Designing a nanobody against a bacterial pyrophosphokinase

The starting design is a nanobody that lies across a helix of bacterial 2-amino-4-hydroxy-6-hydroxymethyldihydropteridine pyrophosphokinase, an enzyme of folate synthesis. Every structure and outcome here comes from computation rather than an assay.

Target sequence: MSNPVYFGLGSNLGDREENLASAITALGTHPEIHDLVSASFYQTQPVGNPDQPDFINTVIRYEVDCDPVQLLDITQRTETMLGRPRDHQSDAPRTIDIDILVFDDLIISTAELKIPHPRMAARRFVLVPLAEIAPDLVVPGWNQTVTDLLRLCPDKSRVVKYHLMKNA

Starting design: EVQLLESGGGEVQPGGSLRLSCAASGFTPIVFVQSWYRQAPGKQREWVSHITRSGKINYAESVKGRFTISRDNAKNTLYLQMSSLRAEDTAVYYCARLIFENGGLRFVWGQGTLVTVKP

Here is the predicted structure of the unmutated complex.
Amino acid sequence: MSNPVYFGLGSNLGDREENLASAITALGTHPEIHDLVSASFYQTQPVGNPDQPDFINTVIRYEVDCDPVQLLDITQRTETMLGRPRDHQSDAPRTIDIDILVFDDLIISTAELKIPHPRMAARRFVLVPLAEIAPDLVVPGWNQTVTDLLRLCPDKSRVVKYHLMKNA
Amino acid sequence: EVQLLESGGGEVQPGGSLRLSCAASGFTPIVFVQSWYRQAPGKQREWVSHITRSGKINYAESVKGRFTISRDNAKNTLYLQMSSLRAEDTAVYYCARLIFENGGLRFVWGQGTLVTVKP
Repeated sequence: MSNPVYFGLGSNLGDREENLASAITALGTHPEIHDLVSASFYQTQPVGNPDQPDFINTVIRYEVDCDPVQLLDITQRTETMLGRPRDHQSDAPRTIDIDILVFDDLIISTAELKIPHPRMAARRFVLVPLAEIAPDLVVPGWNQTVTDLLRLCPDKSRVVKYHLMKNA
Repeated sequence: EVQLLESGGGEVQPGGSLRLSCAASGFTPIVFVQSWYRQAPGKQREWVSHITRSGKINYAESVKGRFTISRDNAKNTLYLQMSSLRAEDTAVYYCARLIFENGGLRFVWGQGTLVTVKP
């Protein structure tokens, strides 16, 4: 039984687009995780610490055959495998962040896992790419479409498509 | 469209070496990542190594120091040099690419090549 799951991905350290592609690759090779749909990459302003470099963010959907706790373990191990923080400080730049945004129609609120992601409705860098691939998705808890959440979103930060270029 | 074909698998004694190849054919879109994965009988598929568009290389901890990924862009071929092979390296090895095609990202997978490490 596969479940549509949406993930937010972001990077503001090193080669950001390669970091995102590496995370997408690592997730999609698990037997339980398949059928990628990907939004464009977006360049975005960091939230909280204006001195950090800009992020590249995207949203993807995978079909997932495992439960949310198993999926969280997969995403956390993937972040660790790809990230090598020299200094683990609050607000430090990130090689890769992988967030579970929406897991089918589930609502989960435990100490270790909150689904839908509790801050997604206030984040343009999530809602803009999510609206690209799932404008009509009704987000559990808010019970509104992604399009409506984006229209009502209080975040005014700049989110601009990041155009990919072919290397020769 | 793009197709991946692995070769170089076979039987080898413990401590031996093998070199796997993955040749790509067909239309060649933008390739973000080229990867090796493996799946032992009854196990989940596991990531082994990848090389990015800029040449950044990462390895799974279980193979670091024993396996070397490389590529030849002129031949559109990915390689995995395996040395100091152990019984636990027995698996079907797959190559994969994450590509940009038709406005989106998608995976392309090979059919796999079997590596057996025998006593």

Numbering is sequential along each chain, not by an antibody scheme. The binder's V33 in CDR1, with L98 and F107 in CDR3, covers the helix around target A21, I24 and T25. Binder F32, F100 and L105 meet a hydrophobic patch at target F41 and L164, while T52 and S54 in CDR2 hydrogen-bond to target E18. Each mutant is made from, and compared with, the best design so far, called the parent.

Should S to K at position 54 be adopted, the target is predicted to be held far more tightly. The serine hydrogen-bonds to target E18; the lysine lies against E18 and forms a salt bridge with target D15. A long, positive side chain plausibly suits this acidic corner. This mutant becomes the parent.

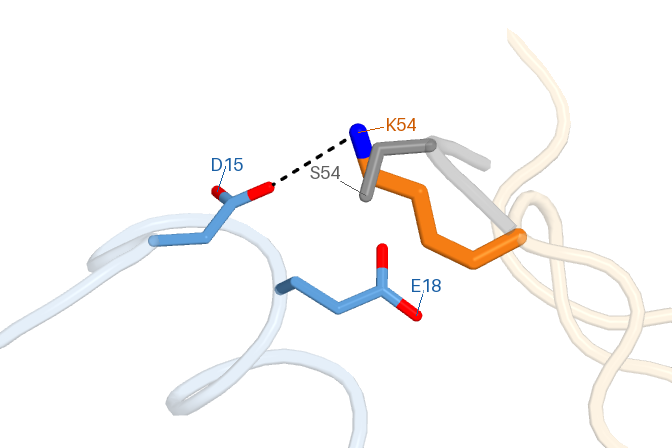
S to K at position 54 beside target D15 and E18, with the old side chain gray, the new one orange and target residues blue. Only one of the repeated predictions is pictured each time, with dashes for its possible hydrogen bonds; the discussion ignores those that don't recur across predictions.

Now, when it comes to V to I at position 33 with I to V at position 99, predicted binding gets much worse. Position 33 touches target T25 either way, and position 99 makes no lasting contact. Binder Y37 loses its hydrogen bond to the backbone of target G28, but the contacts do not clearly explain so large a drop.

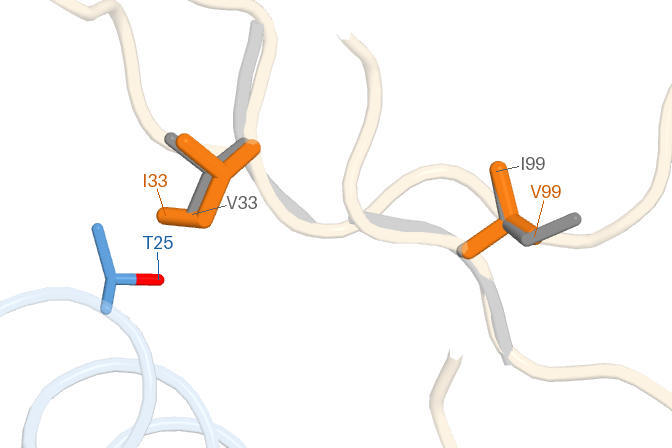
V to I at position 33 and I to V at position 99, with target T25.

Probably, combining I to R at position 30, F to K at position 32 and F to L at position 100 leaves the modelled binder holding far less tightly. Binder R30 trades contact with target L164 and K166 for a salt bridge to E17. Binder K32 keeps only target A21, and binder L100 loses target F41. The lost packing may outweigh the new charge pair.

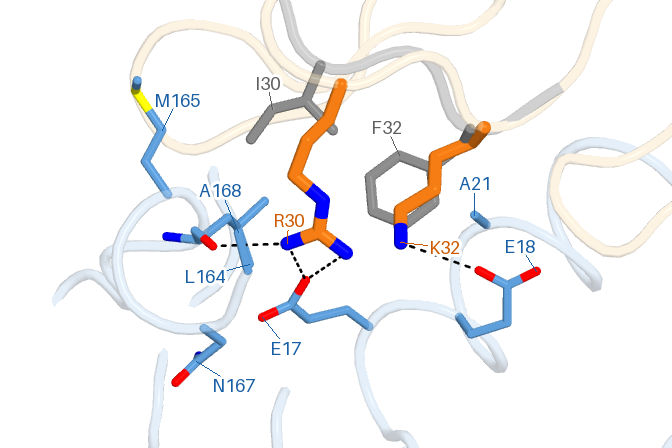
F to K at position 32 and I to R at position 30, near target E17, A21 and L164.

All told, the mutant with F to V at position 32 and F to K at position 100 is predicted to bind about as well as the parent, which stays. The valine only grazes target A21, and the lysine keeps target L164 but loses F41. The binder shifts, and its R45 gains hydrogen bonds to the backbone of target T29 and H30, perhaps compensating for the missing rings.

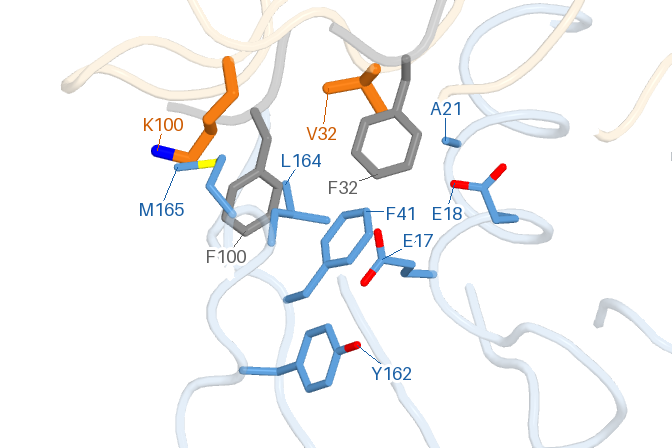
F to V at position 32 and F to K at position 100, near target A21, F41 and L164.

Should R to Y at position 53 be adopted, the expected hold on the target is far weaker. The arginine's salt bridge to target E18 disappears, and the tyrosine merely brushes target E17, E18 and A168 as the binder moves. It seems to give up a charge pair for little in return.

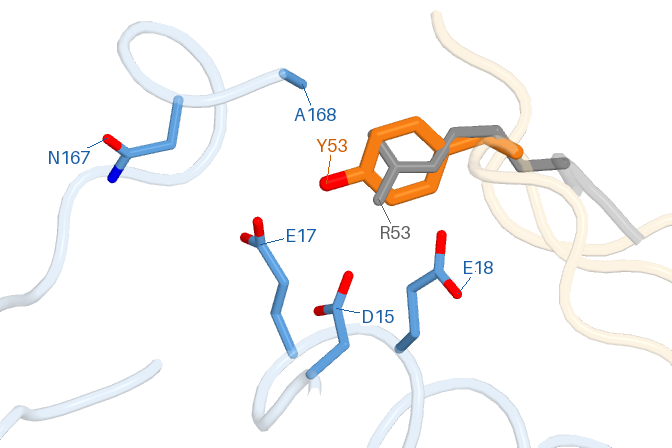
R to Y at position 53, near target E17, E18 and A168.

When it comes to R to K at position 53, computed binding gets worse. Lysine keeps the charge but forms no stable contact, so the bridge to target E18 is lost again. Arginine's longer reach and broader charged group may be what that bridge requires.

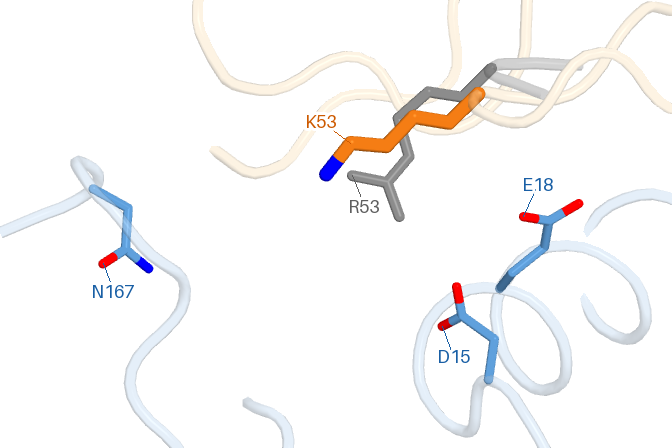
R to K at position 53, near target D15, E18 and N167.

Probably, I to R at position 30, R to Y at position 53 and N to Y at position 58 together leave the modelled binder holding more tightly. The binder resettles, and its R30 moves to target M165, where the isoleucine touched L164 and K166. Binder Y53 gives up the salt bridge but hydrogen-bonds to target E17 and rests against E18, M165 and A168. Position 58, previously unengaged, reaches target S22, M81, L82 and P85. Since Y53 alone is unfavorable, one or both companion edits apparently make the difference. All three carry forward in the new parent.

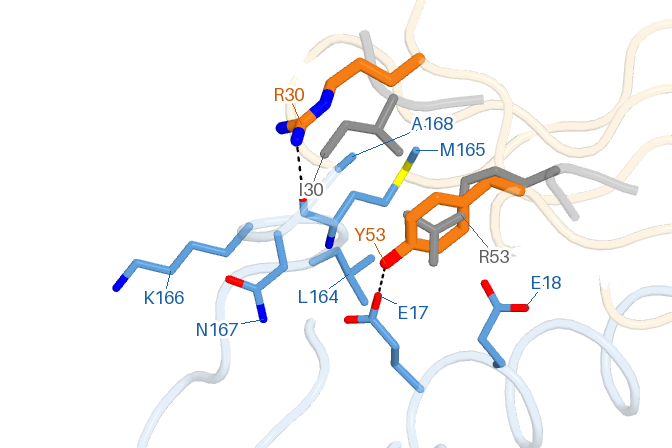
R to Y at position 53 and I to R at position 30, near target E17, E18, M165 and A168.

All told, the mutant with F to L at position 100 is predicted to bind much more weakly. Leucine keeps target L164 and adds M165, so its own contacts offer no explanation. The cost may lie elsewhere: binder R45 loses its hydrogen bond to the backbone of target H30, and binder W109 leaves target T29.

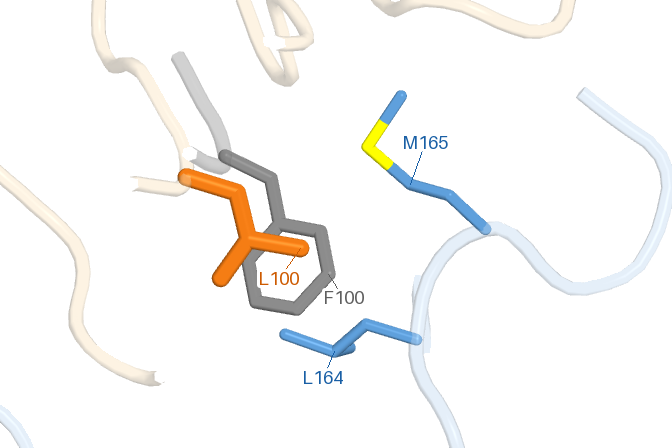
F to L at position 100, beside target L164 and M165.

Should F to Y at position 107 be adopted, the target is expected to be held more weakly. Phenylalanine nestles among target I24, T25, G28, L36 and Y62, whereas tyrosine keeps only L36 and the binder shifts. This largely nonpolar site probably has little room for a hydroxyl.

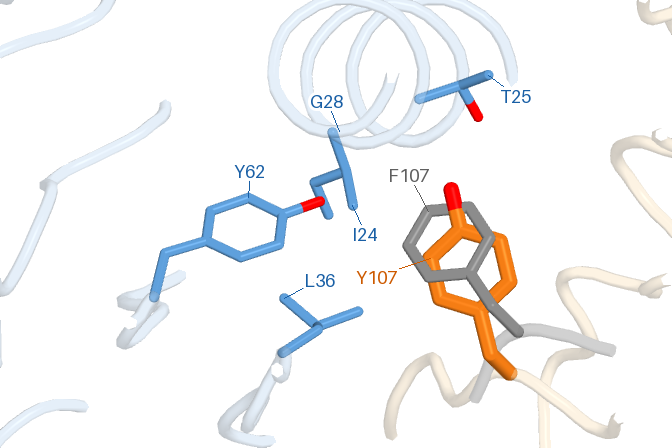
F to Y at position 107, with target I24, T25, G28, L36 and Y62.

Now, with T to N at position 52, L to I at position 98 and G to S at position 104, predicted binding gets far worse. In the parent, T52 hydrogen-bonds to target E18, L98 covers target A21 and I24, and G104 skims target S38. The mutant cannot be placed reliably, so its contacts are unknown and no single edit can be blamed.

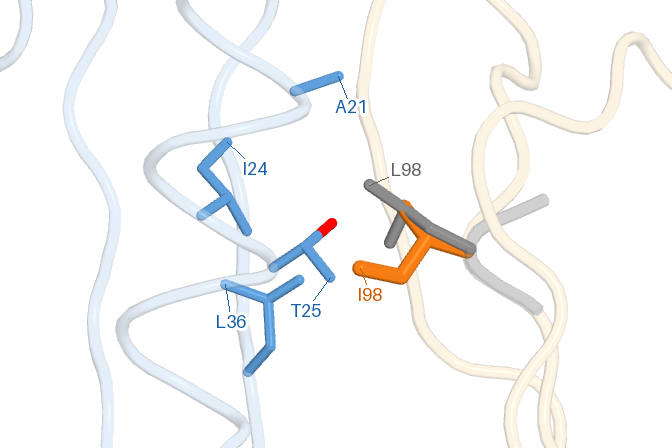
L to I at position 98, near target A21, I24, T25 and L36.

Probably, F to R at position 32, T to I at position 52 and F to L at position 107 leave the modelled binder holding far less tightly. Again no trustworthy arrangement emerges. Isoleucine lacks threonine's hydroxyl for bonding to target E18, and two well-packed rings are removed; any of these changes could contribute.

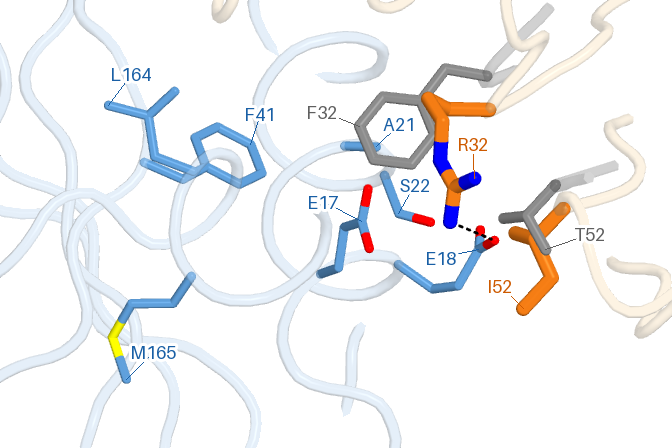
F to R at position 32 and T to I at position 52, near target E18, A21 and F41.

All told, the mutant with F to M at position 32 and F to L at position 100 is predicted to bind more strongly, and it becomes the parent. Methionine keeps target A21, L164 and M165 while releasing E17 and F41. Leucine keeps target L164 and adds M165. The same leucine edit alone is very costly, so M32 makes the difference when L100 is present. Perhaps its flexible chain lets the two share this patch more comfortably.

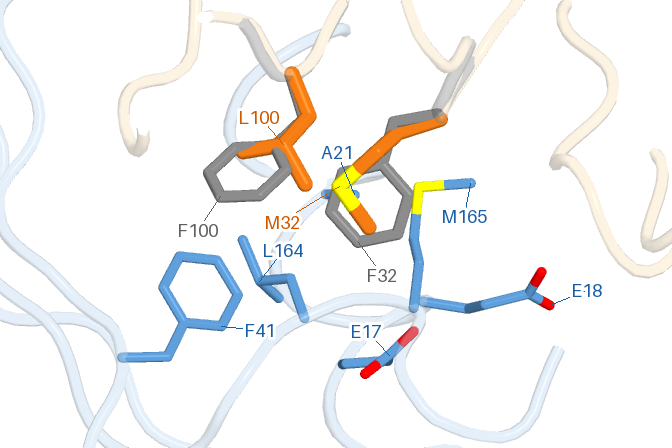
F to M at position 32 and F to L at position 100, near target A21, L164 and M165.

Should M to I at position 32, V to S at position 33 and K to Y at position 54 be adopted, the predicted hold is far weaker. The serine gains a hydrogen bond to target T25, but the isoleucine loses target L164 and the tyrosine forfeits the salt bridge to target D15. Binder Y53 also loses its grip on target E17 and E18, suggesting wider disruption at the acidic corner.

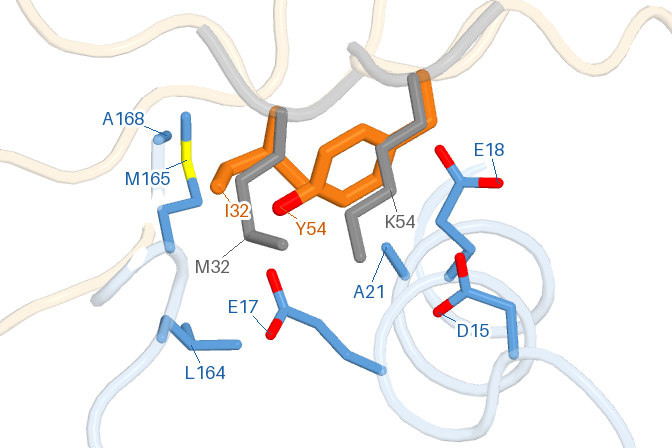
K to Y at position 54 and M to I at position 32, near target D15, E18, A21 and L164.

When it comes to V to L at position 33 with Y to F at position 53, computed binding gets much worse. The mutant has no dependable placement. Leucine might crowd target A21 and T25, where valine fits, and phenylalanine lacks the hydroxyl available to bond with target E17, but these effects cannot be separated.

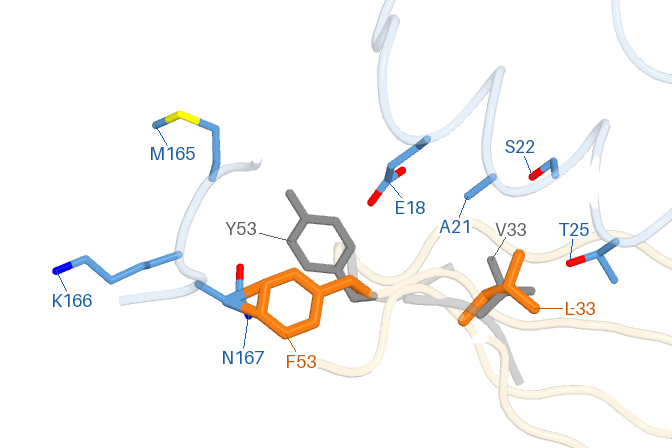
Y to F at position 53 and V to L at position 33, near target E18, A21, T25 and M165.

Probably, Y to R at position 53, Y to N at position 58 and L to M at position 105 leave the modelled binder holding far less tightly. The binder shifts, its R53 only grazes target E18, and its N58 loses the tyrosine's contacts with target S22 and L82. The methionine keeps target F41 and reaches A21 and I24, but gives up L164 and a hydrogen bond to S38. Losing both tyrosines' packing may account for part of the drop.

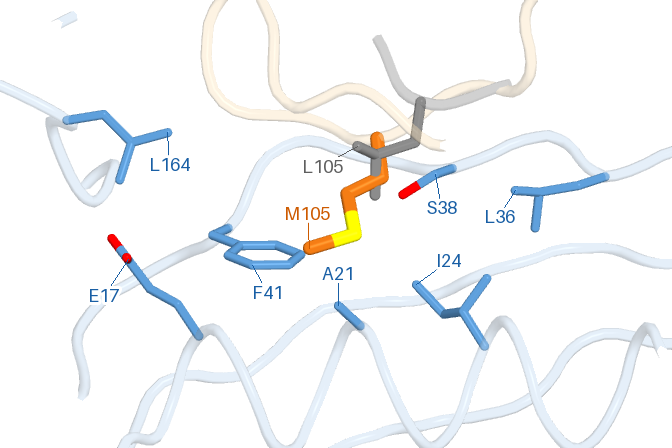
L to M at position 105, near target A21, I24, S38, F41 and L164.

The best design overall carries R30, M32, Y53, K54, Y58 and L100. It is predicted to bind far better than the start, with a confidently modelled interface.

Final design: EVQLLESGGGEVQPGGSLRLSCAASGFTPRVMVQSWYRQAPGKQREWVSHITYKGKIYYAESVKGRFTISRDNAKNTLYLQMSSLRAEDTAVYYCARLILENGGLRFVWGQGTLVTVKP

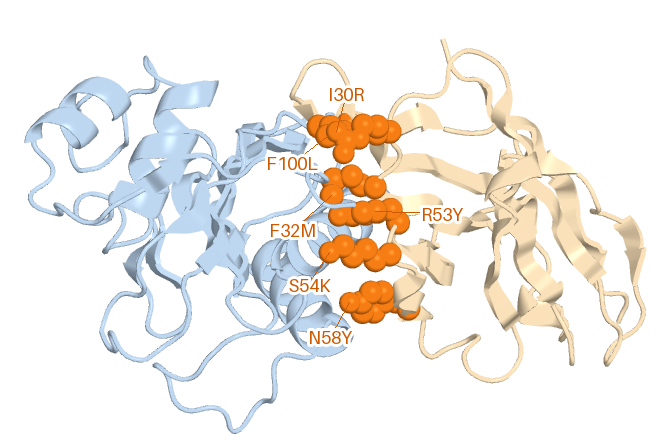
The final complex, with the target pale blue, the binder pale orange and side chains that differ from the start as orange spheres.

At the target's acidic D15, E17 and E18, the predictions favor a binder with lysine at position 54 and hydrogen-bonding partners at 52 and 53. Arginine is preferred at 53 in the earlier setting, and tyrosine when accompanied by binder R30 and Y58, which extend the interface to target M165 and L82.

Along the target helix, they favor keeping the binder's nonpolar V33, L98 and F107. The evidence is clearest at 107, where even an added hydroxyl is best avoided. Replacements at 33, 52 and 98 all fare poorly, though only tested alongside other edits.

Against target L164 and M165, they favor the binder's hydrophobic M32 and L100 as a pair, with L105 retained nearby. Avoid L100 beside F32, and judge positions that share a target surface together, since an edit that is costly alone can belong to a favorable combination.